Side-chain replacements in an antibody Fv modelled against a Rheinheimera response regulator

The target is a response regulator from Rheinheimera, possibly a single domain of it: MTVRVLILDDSKICRIFLANYLQDLLPKAQIIQAESGDDAVAQAAKNDIQLAILDYNVPDLTGLLVANKIRQSQPGCELALLTANLMRSVEEQAEESGVRYYRKPITADVTRQILQDSHFI

The starting Fv, numbered sequentially along each chain, is: VH: QVQLQESGPGLVQPSQSLSITCTVSGFSKDVNLIHWVRQSPGKGLEWLGVIFMDGNAIYNAAFISRLSISKDNSKSQVFFKMNSLQTNDTAIYFCVRPQGSPKGFKYWGQGTLVTVSA VL: DVLMTQTPLSLPVSLGDQASISCRSSQTVLLYPNNNRLEWYLQKPGQSPKLLIYKASNRASGVPDRFSGSGSGTDFTLKISRVEAADLGVYYCFQGLRWPLTFGGGTKLEIK

Here is the predicted structure of the unmutated complex.
């Protein structure tokens, strides 16, 4: 079964690191990269997405608003926020929104935790 | 700490509108992911719709022509309005909410009985 | 719409019996392996429904281990290994993969 993972971060370096860690853990996964919230929403409308890993601070939308829009088209999609934003209010809003909260830096360990919590591995 | 409480009219006459308010506590200011479910003798549990953080709603197609869901974040309230009631709309109406991680509907209001009778 | 069909509609048991309830969906509710968007709820008389099982086989917090869920794709089963009086009520299956979200018709677990 092909798994499609959407990653949203406006930093190309962050997307490269995350994609590499995901590919190591899910060799058959298709990784869809987005650099803006609007692009992420558009990609989720075009593709069946099983997991979305979203940065909170992107130029056009918050990652939580992106998660909210993705859920409207795909109620089953697993949603994770992976961000450097340490505000407790962001963490609380994520959890209240059914979006699991994870902290940068992007590492193999945090990537593995996201996949384990999502029941991919 | 999380609580949902429905407030509705009890008795409604056929062809009239139903309005129910769900008051949400134990969450942050922005109301999100409040679903509506009803329970009737004939059909058991039916999912009716949901309202999201941005104020958009998704409705069960069977109800979309007569149902609207809206909210007021400042009051932490969700408003359920259904027009053109018939006797088969007699049901207990619940507002419900999933837990933060998608682990199903953990939080249910107590339900409000709405009887549609001439 | 994903139609959820439960069998049986009524399940009379004696206390201490094993009970088994079936749920079949008209479309797959599998998101990916081991992630089926299938839930089980119990509604006791006079109470709101209560979540028992999520993702087909995961018990919700506080649910005793005599409840177990199994199945994948379109065919799902809830088993109760030793029925207690507290387990009586109506059981509903539910899919959360596709809009509109849908419940099964219910199975009433009752004493013979």
């Amino acid at each position: 079964m092909t798994v499609r993972v959407l990653i949203l971060d406006d930093s190309k370096i962050c997307r490269i690191f995350l994609a590499n860690y995901l590919q190591d853990l899910l060799p058959k996964a298709q990784i869809i990269q987005a650099e803006s919230g609007d692009d992420a929403v558009a990609q989720a409308a075009k593709n069946d997405i099983q997991l979305a890993i979203l940065d909170y601070n992107v130029p056009d939308l918050t990652g939580l608003l992106v998660a909210n829009k993705i859920r409207q088209s795909q109620p089953g999609c697993e949603l994770a926020l992976l961000t450097a934003n340490l505000m407790r209010s962001v963490e609380e809003q994520a959890e209240e929104s059914g979006v699991r909260y994870y902290r940068k830096p992007i590492t193999a360990d945090v990537t593995r935790q996201i996949l384990q919590d999502s029941h991919f591995i | 700490q999380v609580q949902l409480q429905e407030s509705g009219p009890g008795l409604v006459q056929p062809s009239q509108s139903l309005s129910i308010t769900c008051t949400v506590s134990g969450f942050s200011k922005d109301v999100n992911l409040i679903h509506w479910v009803r329970q009737s003798p004939g059909k058991g549990l039916e999912w009716l719709g949901v309202i999201f953080m941005d104020g958009n709603a998704i409705y069960n197609a069977a109800f979309i022509s007569r149902l609207s869901i809206s909210k007021d974040n400042s009051k932490s309230q969700v408003f359920f309005k259904m027009n053109s009631l018939q006797t088969n709309d007699t049901a207990i109406y619940f507002c419900v909410r999933p837990q933060g991680s998608p682990k199903g509907f953990k939080y249910w209001g107590q339900g409000t009985l709405v009887t549609v009778s001439a | 719409d994903v139609l959820m069909t439960q069998t049986p509609l009524s399940l009379p048991v004696s206390l201490g019996d094993q009970a088994s309830i079936s749920c079949r969906s008209s479309q797959t509710v599998l998101l990916y392996p081991n992630n089926n968007r299938l839930e089980w709820y119990l509604q006791k008389p006079g109470q709101s429904p209560k979540l028992l099982i999520y993702k087909a086989s995961n018990r919700a917090s506080g649910v005793p281990d005599r409840f177990s869920g199994s199945g994948s794709g379109t065919d799902f089963t809830l088993k109760i290994s030793r029925v207690e009086a507290a387990d009586l009520g109506v059981y509903y299956c539910f899919q959360g993969l596709r809009w509109p979200l849908t419940f099964g018709g219910g199975t009433k677990l009752e004493i013979k």

All structures and binding outcomes here are predicted by modelling the complex, and none is measured.

The first trial pairs heavy-chain N56Q with light-chain R37L and is predicted to be neutral for binding. Gln56 loses the hydrogen bond that Asn56 makes to target Gln72. In CDR-L1, Leu37 still packs against target Gly76 but gives up arginine's hydrogen bond to that backbone and its salt bridge with Glu78. These polar contacts appear dispensable, and the starting design is retained.

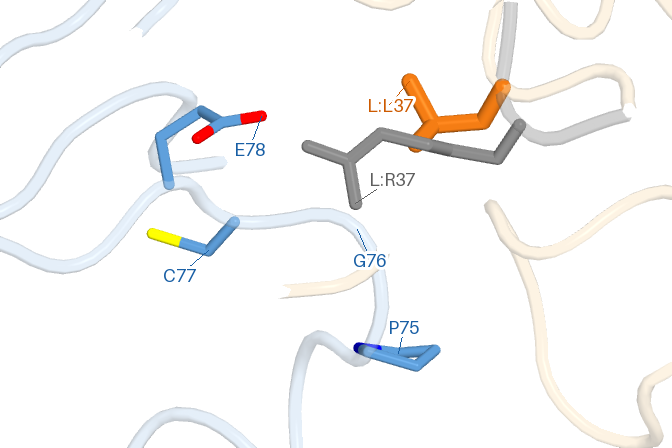
Light-chain R37L is shown near target Gly76 and Glu78, with the old side chain gray, the new one orange and target residues blue. Dashes in these pictures mark polar contacts in a single prediction; the text follows the consensus of the predictions, so the two can differ.

After heavy-chain D54A and P102A, predicted affinity is sharply reduced. Asp54 in CDR-H2 hydrogen-bonds to target Asn68 and Gln72 and forms a salt bridge with Lys69, while Pro102 in CDR-H3 only grazes the target. The variant cannot be placed reliably. Removing the carboxylate is a plausible cause, although the proline may also shape its loop.

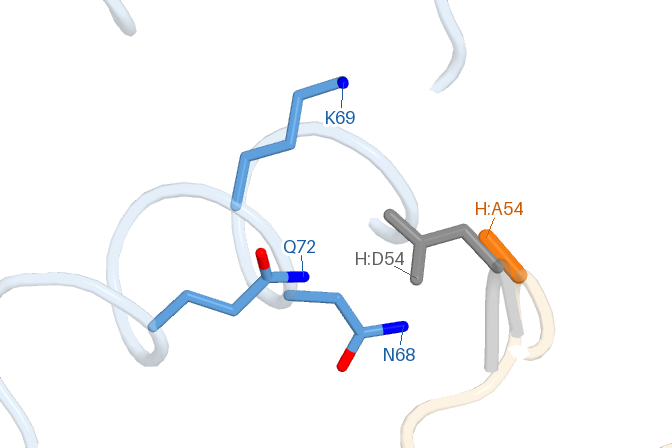
Heavy-chain D54A is shown with target Asn68, Lys69 and Gln72.

Heavy-chain F52Y is a probable impairment to modelled binding. Phe52 lies against Arg71 and Gln72 on a target helix, and tyrosine keeps these contacts while reaching Asn68. Nearby, heavy-chain Met53 loses its backbone hydrogen bond to Asn68 and heavy-chain Ile58 leaves Gln72. The added hydroxyl may crowd this part of the interface.

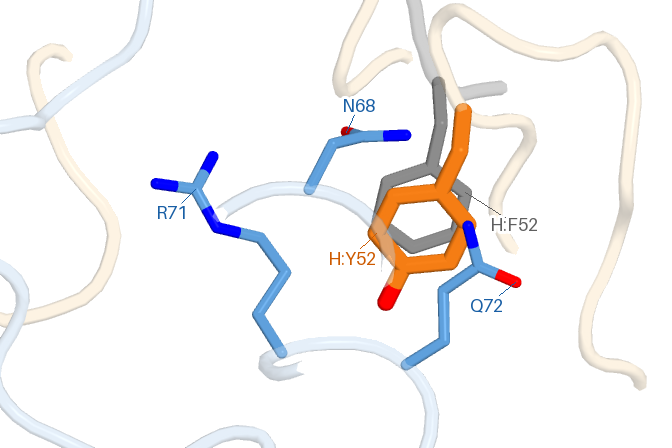
Heavy-chain F52Y is shown with target Asn68, Arg71 and Gln72.

Following heavy-chain S28A and F52W, the binder is expected to bind much less tightly. Ala28 in CDR-H1 keeps the backbone hydrogen bond to target Glu96 but lacks serine's side-chain bond. Trp52 still covers target Arg71 and Gln72, yet heavy-chain Leu33 loses Arg71 and heavy-chain Met53 loses Leu65 and Asn68. Crowding by a larger ring would fit the tyrosine result, but the missing serine hydroxyl may share the blame.

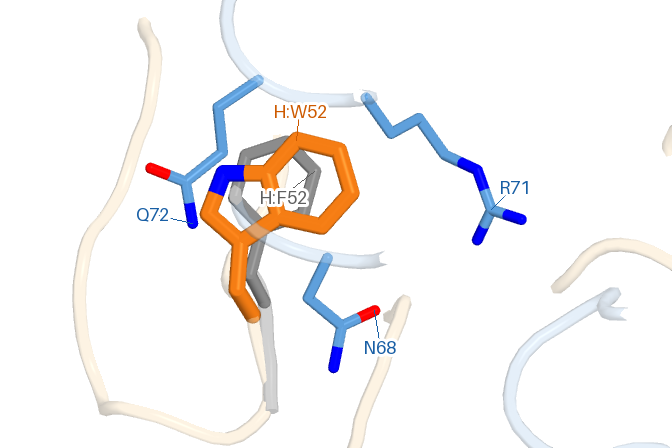
Heavy-chain F52W is shown with target Asn68, Arg71 and Gln72.

Heavy-chain P102V counts as a neutral replacement in the predictions. Proline brushes target Glu78, Gly98 and Arg100, and valine sits just as lightly near Pro75, Cys77 and Glu78. Proline is evidently not essential here, which points toward Asp54 in the earlier double-alanine trial without proving it responsible.

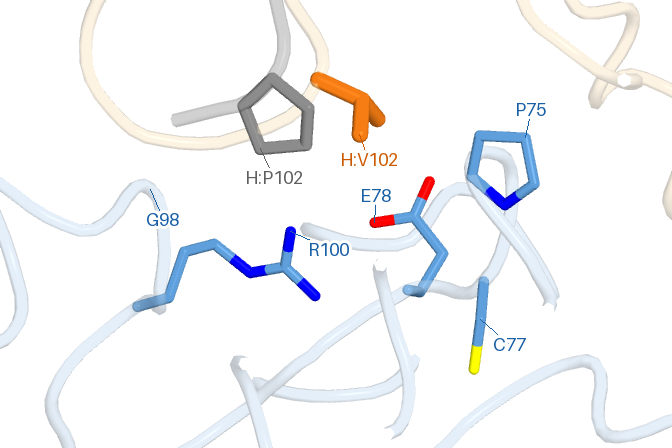
Heavy-chain P102V is shown among target Pro75, Cys77, Glu78, Gly98 and Arg100.

With light-chain Y32R and N58G, computed affinity falls steeply. Tyr32 packs against target Gln50, His119 and Phe120 and bonds to the Ser118 backbone. Arg32 keeps most of this but loses Gln50, and light-chain Asn35 releases Ser118. Gly58 gives up a faint contact with target His119. These changes hardly explain so large a drop, though a charge beside Phe120 or added flexibility from glycine could contribute.

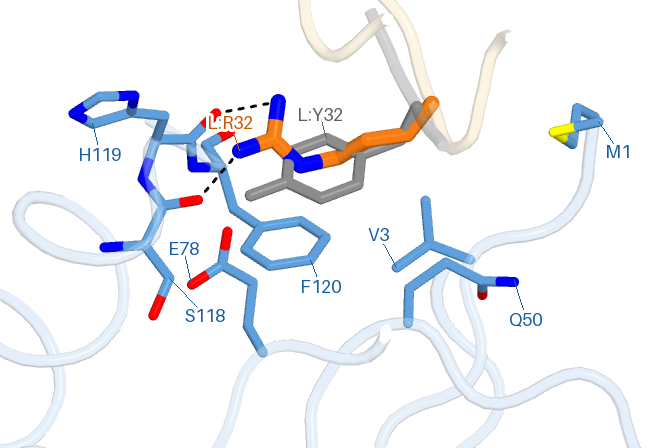
Light-chain Y32R is shown with target Gln50, Ser118, His119 and Phe120.

Light-chain N35E with R37L probably impairs modelled binding severely. Asn35 hydrogen-bonds to target Glu78 and the Ser118 backbone, whereas Glu35 contacts His119 instead. Leu37 again removes the salt bridge to Glu78. Since R37L was tolerated in the first trial, a likely problem is adding negative charge near Glu78 just as a positive charge is withdrawn.

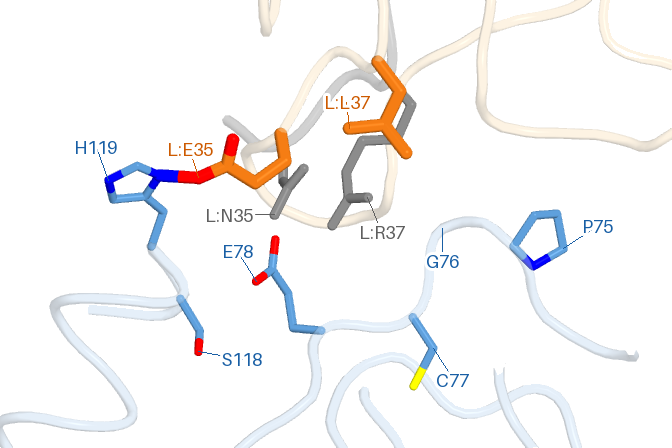
Light-chain R37L and N35E are shown with target Gly76, Glu78, Ser118 and His119.

Following heavy-chain F27M and light-chain N35Q, the binder should bind about as tightly as the best design so far, by prediction. Met27 packs on target Glu96 as phenylalanine does. Gln35 loses target Glu78 but bonds to the Ser118 and His119 backbone, while CDR-H3 gains contacts with Cys77, Glu78 and Gly98. Tolerance of an uncharged amide supports the charge explanation for Glu35, although Arg37 is also present here.

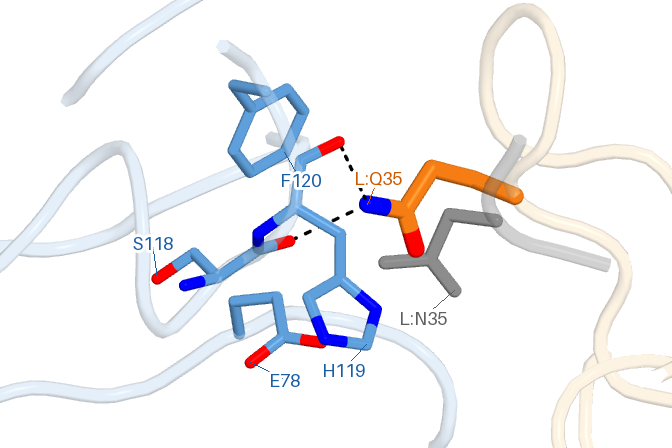
Light-chain N35Q is shown with target Glu78, Ser118, His119 and Phe120.

Light-chain L31I and Y32I together amount to a neutral change in predicted binding. Ile31 preserves leucine's packing on target Gln50 and Gly76. Ile32 loses target Ser118 and His119 but rests against Val3, Gln50 and Phe120, suggesting that nonpolar packing can stand in for tyrosine's ring and hydrogen bond.

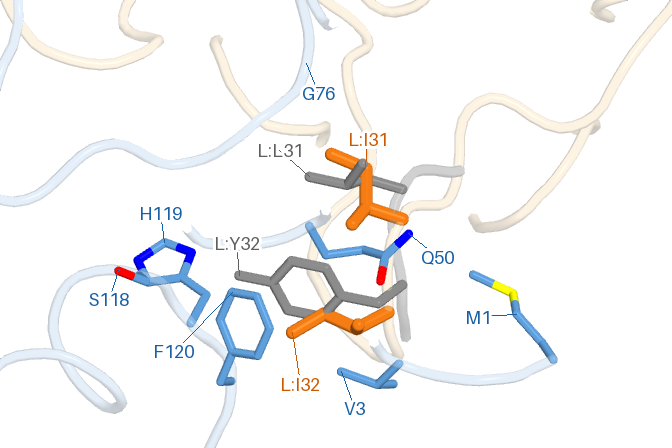
Light-chain Y32I and L31I are shown with target Val3, Gln50, Gly76 and Phe120.

Predicted affinity after light-chain L31T is essentially unchanged. The shorter threonine loses leucine's packing on target Gln50 and scarcely reaches Gly76. Light-chain Arg37 gains a hydrogen bond to the target Pro75 backbone, while a few other light-chain contacts lapse. Position 31 seems to contribute little.

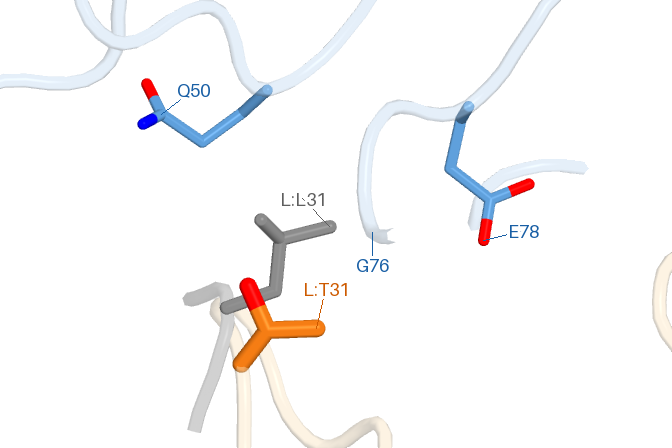
Light-chain L31T is shown with target Gln50, Gly76 and Glu78.

Light-chain R37L with G96T is a probable improvement in modelled binding and becomes the best design so far. Leu37 once more keeps only the packing on target Gly76. Thr96 in CDR-L3, like glycine, makes only slight contact with target Pro75 and Gly76. Light-chain Tyr32 shifts from target Gln50, Ser118 and His119 toward Met1, Thr2 and Val3. Threonine may stiffen the loop or fill space beside Leu37, but the contacts do not settle the cause, and neither replacement is tested alone.

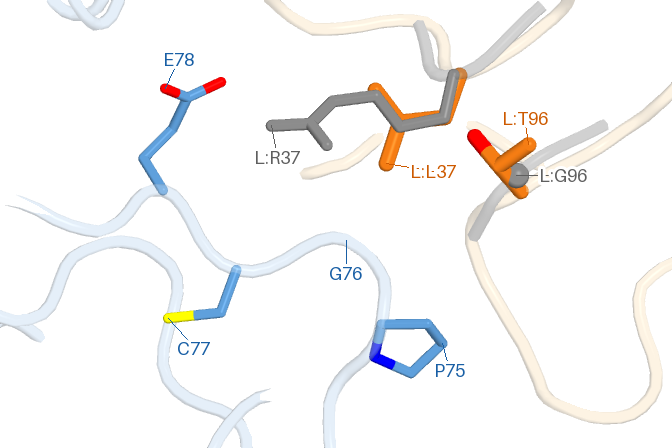
Light-chain R37L and G96T are shown with target Pro75, Gly76, Cys77 and Glu78.

Following the addition of light-chain P33A, the binder is expected to bind more tightly, making this the best design so far. Proline packs on target Val3 and Phe120, and alanine keeps only Phe120. However, light-chain Leu31 and Tyr32 now also meet Phe120, and light-chain Asn34 forms a backbone-to-backbone hydrogen bond with target His119. Removing the proline ring plausibly lets CDR-L1 settle around the target's C-terminal end. The gain comes despite loss of the salt bridge between heavy-chain Asp54 and target Lys69.

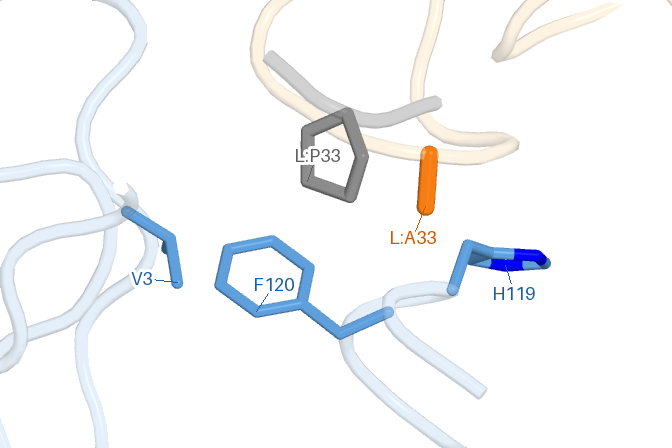
Light-chain P33A is shown with target Val3, His119 and Phe120.

Heavy-chain N32S registers as neutral for predicted binding and is not carried forward. In the best design so far, Asn32 only skims target Asn68 and Ser97, and serine similarly skims Glu96. There appears to be little to lose at this position.

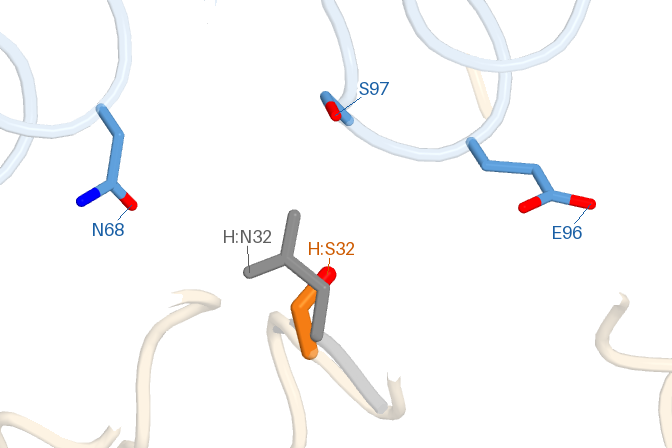
Heavy-chain N32S is shown with target Asn68, Glu96 and Ser97.

After heavy-chain D54I and S101I, computed affinity is greatly reduced. Isoleucine cannot reproduce the hydrogen bonds from Asp54 to target Asn68 and Gln72, while Ser101 lies only loosely against Glu95, Gly98 and Arg100. No dependable binding arrangement emerges. Both variants lacking Asp54 behave this way, which implicates it, though each also alters CDR-H3.

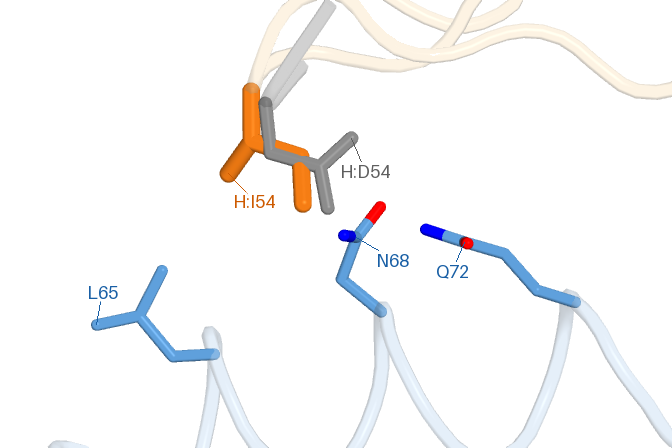
Heavy-chain D54I, laid onto the earlier design's pose, is shown with target Leu65, Asn68 and Gln72.

The best design overall carries light-chain P33A, R37L and G96T, has a confidently modelled interface and is predicted to bind better than the start: VH: QVQLQESGPGLVQPSQSLSITCTVSGFSKDVNLIHWVRQSPGKGLEWLGVIFMDGNAIYNAAFISRLSISKDNSKSQVFFKMNSLQTNDTAIYFCVRPQGSPKGFKYWGQGTLVTVSA VL: DVLMTQTPLSLPVSLGDQASISCRSSQTVLLYANNNLLEWYLQKPGQSPKLLIYKASNRASGVPDRFSGSGSGTDFTLKISRVEAADLGVYYCFQTLRWPLTFGGGTKLEIK

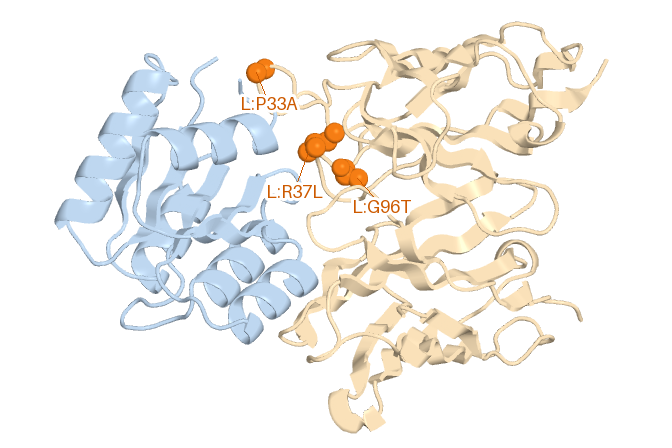
The final complex is shown with the target pale blue, the binder pale orange and the changed side chains as orange spheres.

Against the target helix bearing Asn68, Arg71 and Gln72, the predictions favor a hydrogen-bonding aspartate at heavy-chain 54 and phenylalanine at heavy-chain 52. Target Glu96 is held by heavy-chain Ser28 and Arg97, and Pro75 by light-chain Trp99 and Leu101, though these are not tested individually. Around target Val3, His119 and Phe120, the models favor an uncharged packing residue at light-chain 32, alanine over proline at 33 and a neutral amide at 35. Near target Gly76, they favor light-chain Leu37 together with Thr96.

The changes to avoid are larger rings at heavy-chain 52 and, on the evidence of paired replacements, nonpolar residues at heavy-chain 54, arginine at light-chain 32 and an acid at light-chain 35 near target Glu78.